The binder, a nanobody, covered a helical surface of a DUF4315 family protein from Holdemania. Two stretches of the target formed this patch, placing a glutamate, an arginine and a tyrosine among threonines, glutamines and a few nonpolar side chains.

Target sequence: MEENKEEIQWITKIRRHFNLRIEIYKRKKTIKQCKKEILQTTLQLGKVTYQCFLNQKESEEIAALSSYIQQRLATVAELEQQIQQLRQGEEEQDFLDAMF

Starting nanobody: QVQLVETGGGLVQPGGSLRLSCAASGFTFSSYEFGWARQVPGKGLEWVSRILQPGVEIYQDSVKGRFTISRDNAKSTVYLQMNSLKPEDTAVYYCAKEDPSYPDLVDLWGQGTQVTVSS

The predicted pose of the binder on its target:
């Protein structure tokens, strides 16, 4: 009876740790992809901006590219905050488990 | 009904060309990003090309200069123009619909179209 409770608690701790690492991994993967898209979009923005400067023209594409970069930067910031929150939650639970 | 329908695959000799089309229906096309992935025999699924929501084109190194992705928001269609085809381009090609906020999340895959490059 007490042995089953300890085994269940041990399995629960392992599953919690594993699930947390999966959730962090998913967010890191998405951040990596967002950074690639930011880079490619920034390169295109530079090309368009330079051509507009040379030809003294305006382009609505500049606004669209800039808005997309802003959106992806916001997504990266949100995901980084979620990773930090997940790690802080783990540290708090590990502290509580060690005290009891 | 939300779906992606690929057309344009087939058998072609090396150096030839094919144009793949992906007709989308059942959702607001202009809100999403799209791409072409391929299943190469003996290898896993790999991205070939992607087109971002503002029209930025991304290509795998092995297809740069040979393949061109484009989108027509008015027709809700994504295209892949494949020129100078090589035997290593032989694969099943899939159209993919992605969320613009989360680029590694594919919402919907097409059924795929076979491209075979052989003498």
């Amino acid at each position: 009876m007490e042995e089953n409770k300890e085994e269940i608690q041990w399995i629960t701790k392992i599953r919690r740790h594993f699930n947390l690492r999966i959730e962090i991994y998913k967010r890191k993967k998405t951040i990596k992809q967002c950074k690639k898209e930011i880079l490619q979009t920034t390169l295109q923005l530079g090309k368009v901006t330079y051509q507009c400067f040379l030809n003294q023209k305006e382009s609505e594409e500049i606004a669209a590219l800039s808005s997309y970069i802003q959106q992806r930067l916001a997504t990266v910031a949100e995901l980084e905050q979620q990773i930090q929150q997940l790690r802080q939650g783990e540290e708090e639970q590990d502290f509580l488990d060690a005290m009891f | 009904q939300v779906q992606l329908v690929e057309t344009g695959g087939g058998l072609v000799q090396p150096g030839g060309s094919l144009r793949l089309s992906c007709a989308a229906s059942g959702f607001t096309f202009s809100s999403y990003e799209f791409g072409w992935a391929r299943q190469v025999p003996g290898k896993g699924l790999e991205w070939v090309s992607r087109i971002l929501q503002p029209g930025v084109e991304i290509y795998q190194d092995s297809v740069k200069g040979r393949f061109t992705i484009s989108r027509d928001n008015a027709k809700s269609t994504v295209y892949l123009q494949m020129n100078s085809l090589k035997p290593e381009d032989t694969a099943v090609y899939y159209c993919a619909k992605e969320d613009p906020s989360y680029p590694d999340l594919v919402d919907l895959w097409g059924q795929g179209t076979q491209v075979t490059v052989s003498s």

All structures and binding effects described here were model predictions, and experiments might show otherwise. Residues are numbered sequentially along each chain, without an antibody numbering scheme.

At the start, the binder's E33 in CDR1 formed a salt bridge with target R72, and its R50 in CDR2 formed one with target E37. Other CDR2 residues lay against the target around Q40 and Y68, while CDR3 reached from target T30 across to L79. Each mutant was built on and compared with the template, the best design up to that point.

The I58→L/P103→G mutant was predicted to bind far less well than the template. In the binder, I58 of CDR2 had rested on target Q40, and P103 of CDR3 against target Q33, C34, E37 and R72. The mutant could not be placed reliably. Glycine removes both the contact surface and the rigidity of proline, a plausible cost, though this pair alone could not assign it.

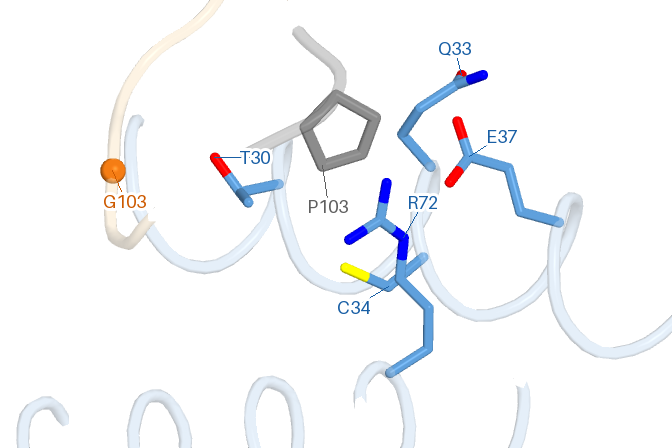
P103→G laid onto the template's pose, with the old side chain gray, the new residue orange and target T30, Q33, C34, E37 and R72 blue. Dashes in these pictures mark polar contacts in a single prediction; a bond that most other predictions lack is treated as absent in the text.

Given P103→R alone, predicted binding dropped. Arginine might in principle have paired with target E37, but no dependable binding geometry emerged. A long, flexible cation was probably a poor replacement for a compact ring, particularly beside the target's own R72.

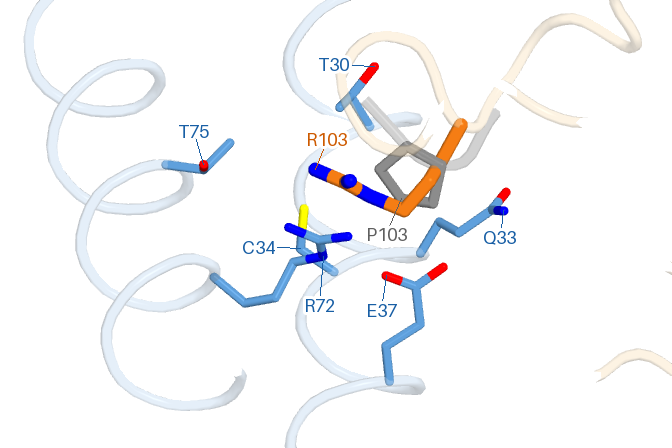
P103→R among target Q33, C34, E37 and R72.

With E33→V/V56→I in place, the nanobody was expected to bind much more loosely. Its E33 had hydrogen-bonded to target Y68 as well as pairing with R72, and valine can do neither. In CDR2, isoleucine added bulk where V56 had fitted against target Q40, T41 and Q44. The new contacts were uncertain, and either substitution could have contributed.

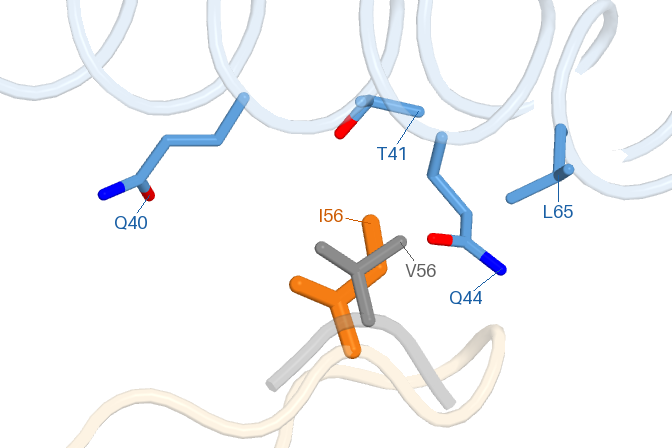
V56→I beside target Q40, T41, Q44 and L65.

Y102→F/P103→L severely undermined the modelled interaction. The binder's Y102 had lain against target T75 and L79; phenylalanine kept its ring but lacked the hydroxyl, while leucine next door released proline's constraint on the backbone. CDR3 may have lost its shape, although there was no trustworthy structure to confirm this.

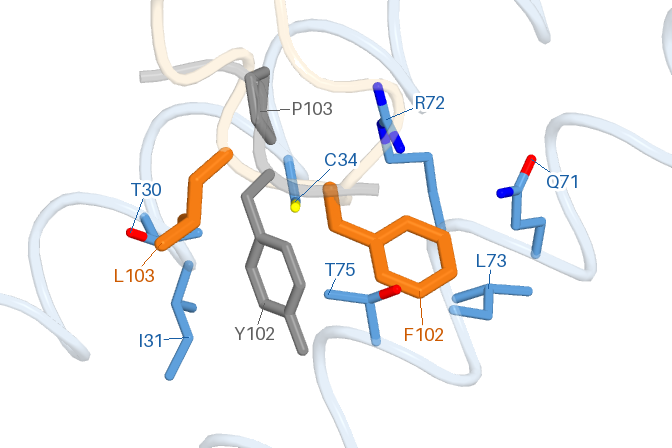
Y102→F/P103→L laid onto the template's pose, near target T30, C34, R72 and T75.

In computed binding, the Q53→D/S101→G mutant fell far short of the template. Q53 of CDR2 had leaned on target Y68, whereas S101 of CDR3 had only grazed target Q71, R72 and T75. The mutant's position on the target was unresolved. A shorter, charged side chain against an aromatic ring and a more flexible loop were both possible liabilities.

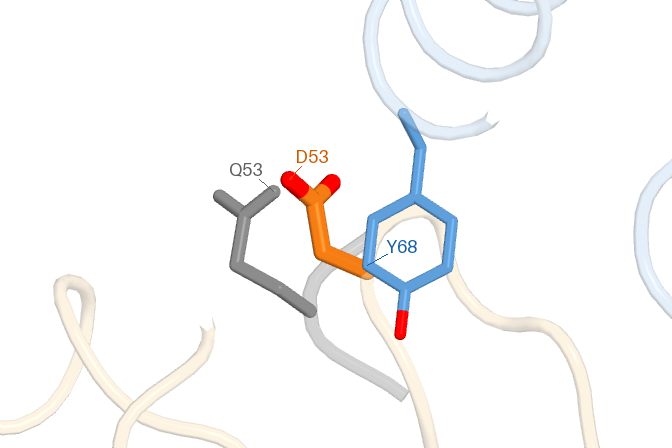
Q53→D superposed on the template's pose, with target Y68.

Predicted binding fell steeply with P54→Y/S101→Y. The binder's P54 had nestled against target A64, L65 and Y68, a largely nonpolar spot suited to a small ring. Tyrosine demands much more room at either substituted position, so crowding was a reasonable guess, but the complex was too uncertain to inspect.

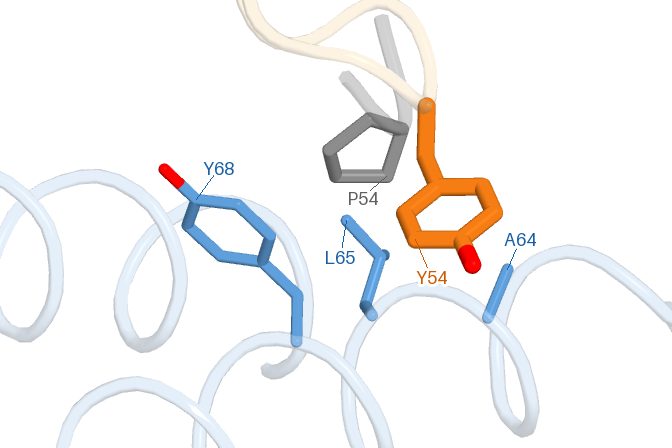
P54→Y laid onto the template's pose, beside target A64, L65 and Y68.

Once I58→L/S101→L was introduced, the nanobody was predicted to bind more tightly. Its L58 rested on target Q40 as isoleucine had. Where serine had made little contact, L101 formed a backbone hydrogen bond with target T75, and binder R50 gained a hydrogen bond to target Q33. Leucine's side chain cannot hydrogen-bond, so any help it gave at 101 may have come from seating the loop differently. This mutant became the template.

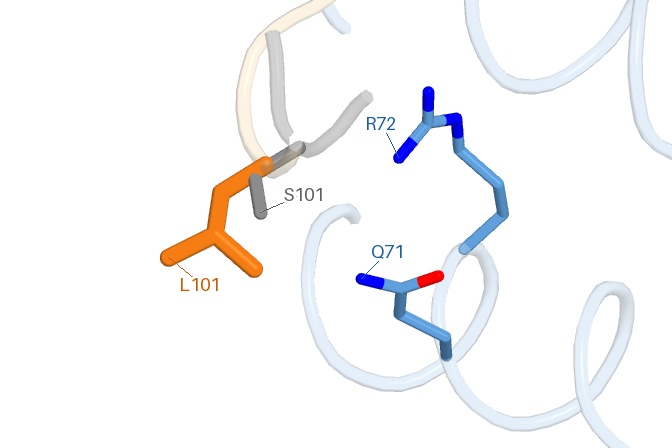
S101→L next to target Q71 and R72.

E33→D/L101→V reinforced the computed interaction. Though shorter than glutamate, binder D33 kept the salt bridge to target R72 and the hydrogen bond and packing with Y68, and it remained near the like-charged target E37. V101 made backbone hydrogen bonds to target R72 as well as T75, perhaps because a β-branched residue restricts the backbone. Binder R50 lost its bond to target Q33 and came close to the positive R72, so the gain came despite apparent costs. Both substitutions were carried forward.

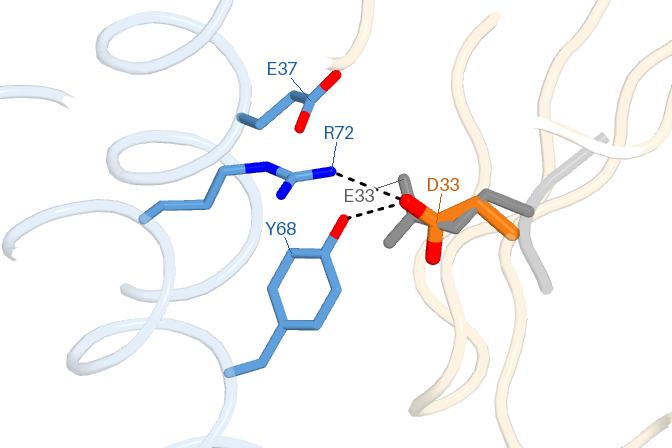
E33→D with target E37, Y68 and R72.

The D33→Q/P103→Y mutant underperformed the template by a wide margin in predicted binding. Glutamine at binder position 33 still engaged target Y68 but, being neutral, gave up the salt bridge to R72. Y103 covered much of proline's old site and hydrogen-bonded to target R72, yet the backbone bonds of binder V101 disappeared. Apparently neither the new bond nor relief from repulsion by target E37 repaid those losses.

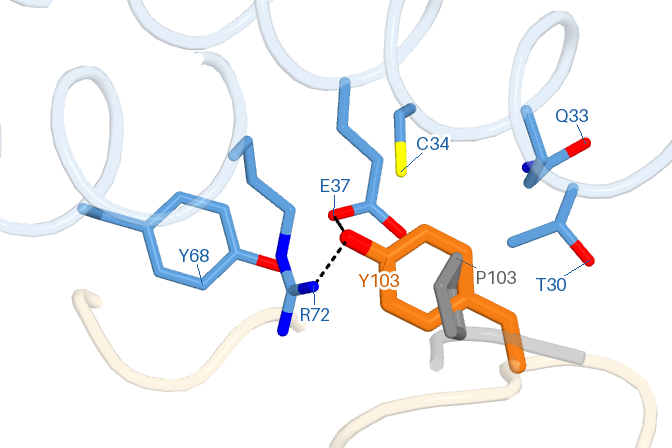
P103→Y among target Q33, C34, E37, Y68 and R72.

With P103→G by itself, modelled binding declined. Proline had touched target T30, Q33, C34, E37 and R72, whereas glycine held no lasting contact. The salt bridge from binder D33 to target R72 also went, as did the bond from binder V101 to target T75. This suggested that the ring both supplied contact and kept other residues aligned.

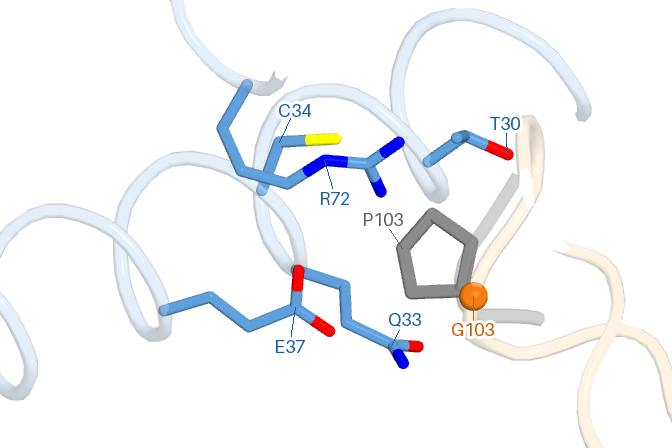
P103→G facing target T30, Q33, C34, E37 and R72.

Carrying D33→R/L52→I, the nanobody was expected to hold the target far more weakly. Arginine reversed the charge that had paired with target R72, and isoleucine moved the branch point of a CDR2 side chain that had fitted against target E37 and Y68. Repulsion was a likely contributor, but no reliable arrangement was found and the two effects were not separated.

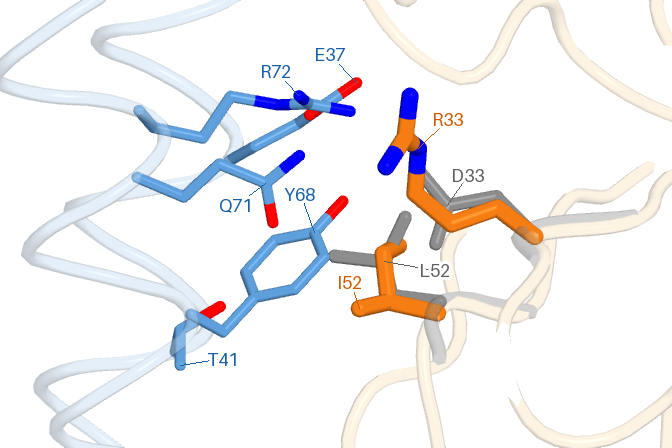
D33→R/L52→I superposed on the template's pose, near target E37, Y68 and R72.

Owing to P103→G/D104→Y, the predicted interaction weakened. In CDR3, Y104 preserved aspartate's hydrogen bond to target T30 and added packing against T30 and Q33. However, G103 merely brushed target R72, and binder D33 again lost its salt bridge. Extra contact next door seemed unable to make up for the proline.

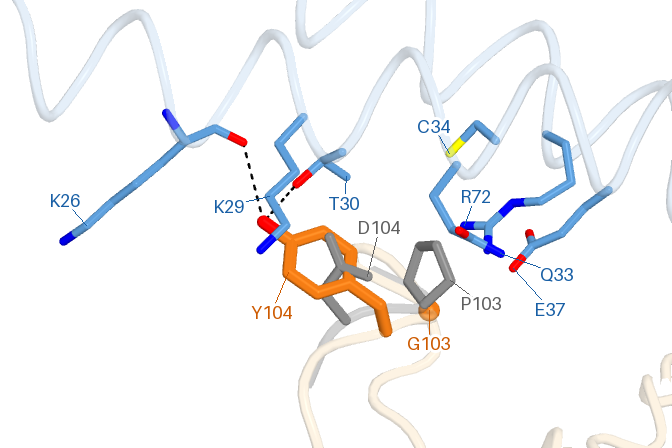
P103→G/D104→Y with target T30, Q33, C34, E37 and R72.

Computed binding of the L52→V/V56→L mutant lagged far behind the template's. The substitutions shortened the binder side chain lying on target E37 and Y68 and lengthened the one on Q40, T41 and Q44. No convincing complex resulted. Since both positions stayed nonpolar, shape probably mattered in this part of CDR2 beyond hydrophobicity alone.

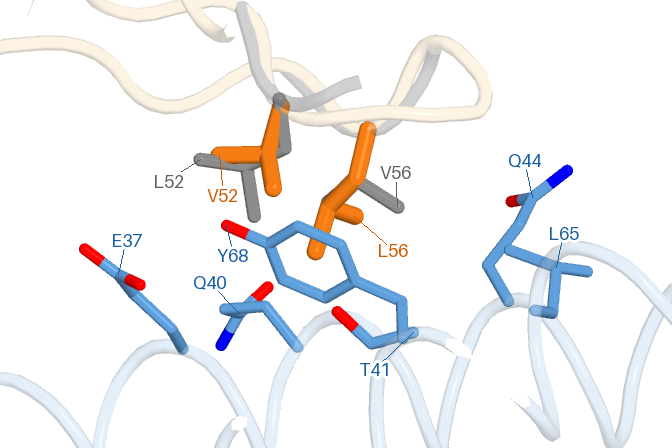
L52→V/V56→L laid onto the template's pose, against target E37, Q40, T41, Q44 and Y68.

Given P103→Q, expected binding went down. Glutamine formed a hydrogen bond to target E37 but surrendered proline's broad packing. As with the lone glycine substitution, the links from binder D33 to target R72 and from binder V101 to target T75 were lost. A new polar contact appeared to be worth less than the fit it displaced.

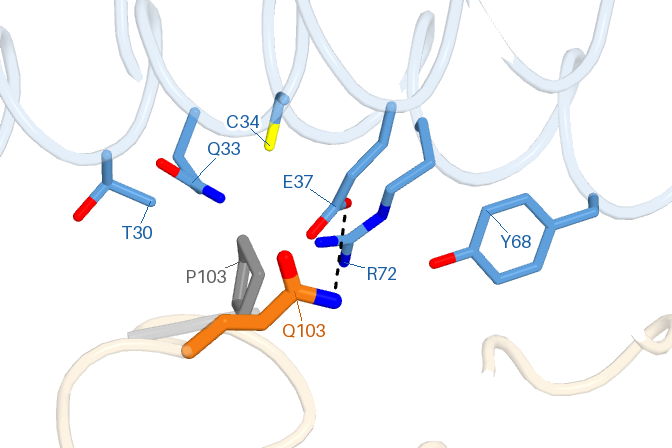
P103→Q near target Q33, C34, E37 and R72.

After D104→Q, the nanobody was predicted to grip the target more tightly. Its aspartate had hydrogen-bonded to target T30; glutamine instead lay against target Q33. A longer, neutral side chain may have suited these uncharged polar neighbours because it costs less to withdraw from water than a carboxylate does. Q104 joined the template.

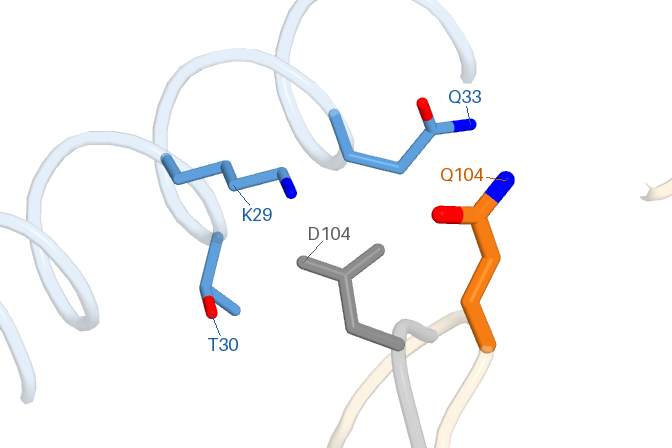
D104→Q beside target K29, T30 and Q33.

R50→K left the modelled interaction essentially undisturbed. Like arginine, lysine formed a salt bridge with target E37 while sitting near the positive R72. Binder L58 gained contact with target K36, and binder E98 came near the like-charged target E37. Either cation seemed adequate here, and the template kept R50.

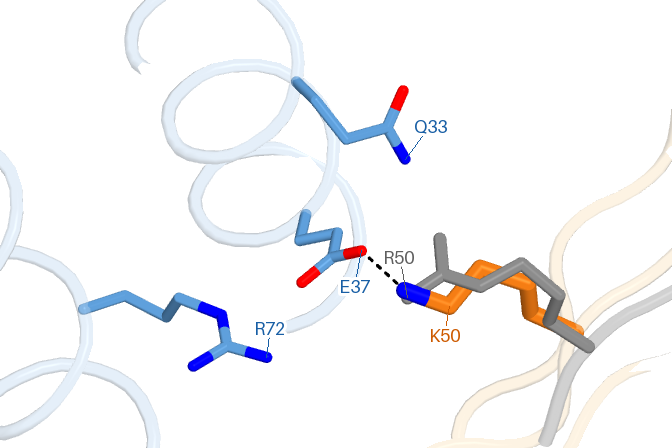
R50→K with target Q33, E37 and R72.

The V101→S/P103→G mutant trailed the template in predicted binding. The nanobody shifted on the target: S101 lost valine's backbone bonds to target R72 and T75 and only skimmed Q82, while G103 traded proline's packing for a backbone bond to target T30. Binder Y102 also left target T75 and L79. Fresh contacts, from binder R50 to target Q33 and binder P100 to target C34, evidently did not compensate.

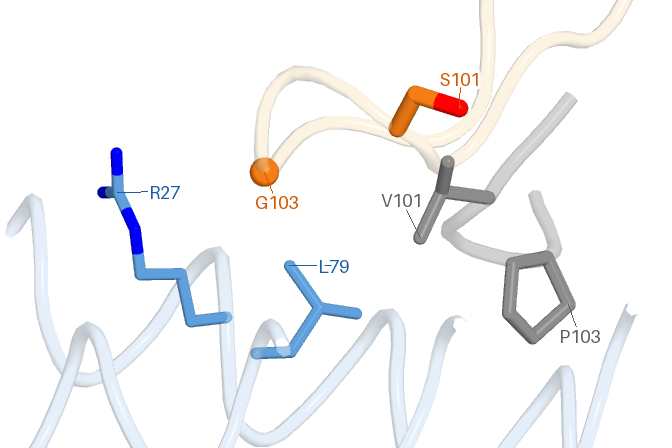
V101→S/P103→G, with the template laid onto the new pose and target R27 and L79 drawn.

With Y102→L, computed binding stayed about level. The binder's tyrosine had rested on target T75 and L79, whereas leucine made only glancing contact with T30 and T75. The contacts did not explain why that loss cost so little. The template retained Y102.

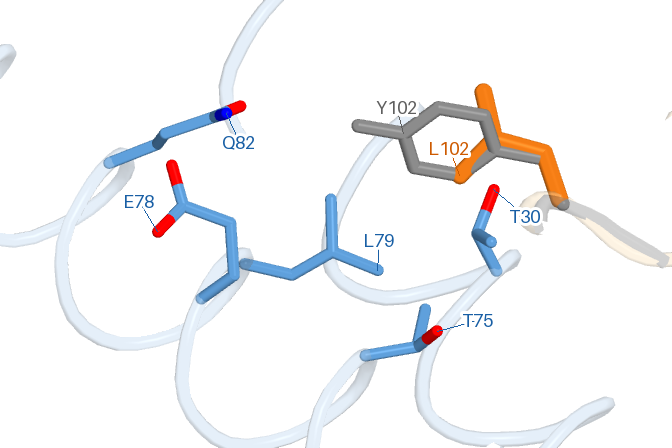
Y102→L near target T30, T75, E78, L79 and Q82.

Once L58→K was made, the nanobody was expected to bind far more loosely. Its leucine had lain against target Q40, and with lysine no well-defined complex was obtained. This CDR2 position may need a nonpolar surface, and a positive charge might also have been unwelcome near target K36.

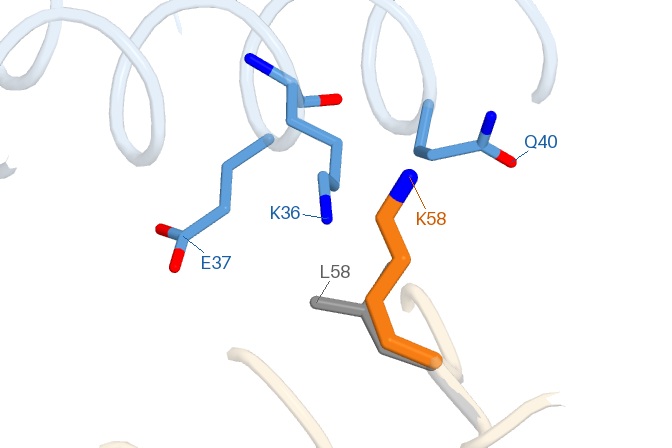
L58→K superposed on the template's pose, by target K36, E37 and Q40.

The best design overall carried E33→D/I58→L/S101→V/D104→Q relative to the start. It was predicted to bind far better than the starting nanobody, and its interface was modelled with confidence.

Its sequence: QVQLVETGGGLVQPGGSLRLSCAASGFTFSSYDFGWARQVPGKGLEWVSRILQPGVELYQDSVKGRFTISRDNAKSTVYLQMNSLKPEDTAVYYCAKEDPVYPQLVDLWGQGTQVTVSS

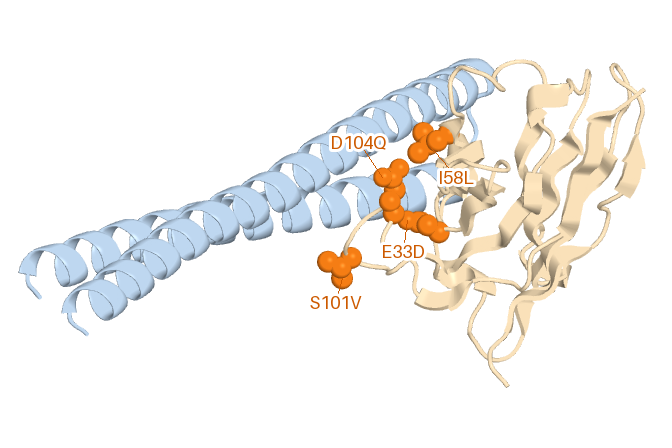
The whole complex, with the target pale blue, the binder pale orange and the substituted side chains D33, L58, V101 and Q104 as orange spheres.

For this target, the predictions favored a binder that answered both charges in the patch: an acid at binder position 33 for target R72, and arginine or lysine at 50 for target E37. In CDR2 they favored L52, Q53 and P54 around target Y68, with V56 and a nonpolar residue at 58 against target Q40. Lysine at 58 was strongly disfavored. So were mutants that removed the acid at 33 or altered 52, 53, 54 or 56, although those changes were only seen in pairs.

In CDR3, the clearest predicted preference was for proline at 103, since every mutant lacking it fared worse, even when the replacement made a new hydrogen bond. Around it, the predictions favored glutamine over aspartate at 104 and designs with valine at 101, whose backbone bonded to target R72 and T75, while 102 accepted either tyrosine or leucine. Above all, they argued against gaining an isolated contact at the expense of the proline's packing and the salt bridge to target R72.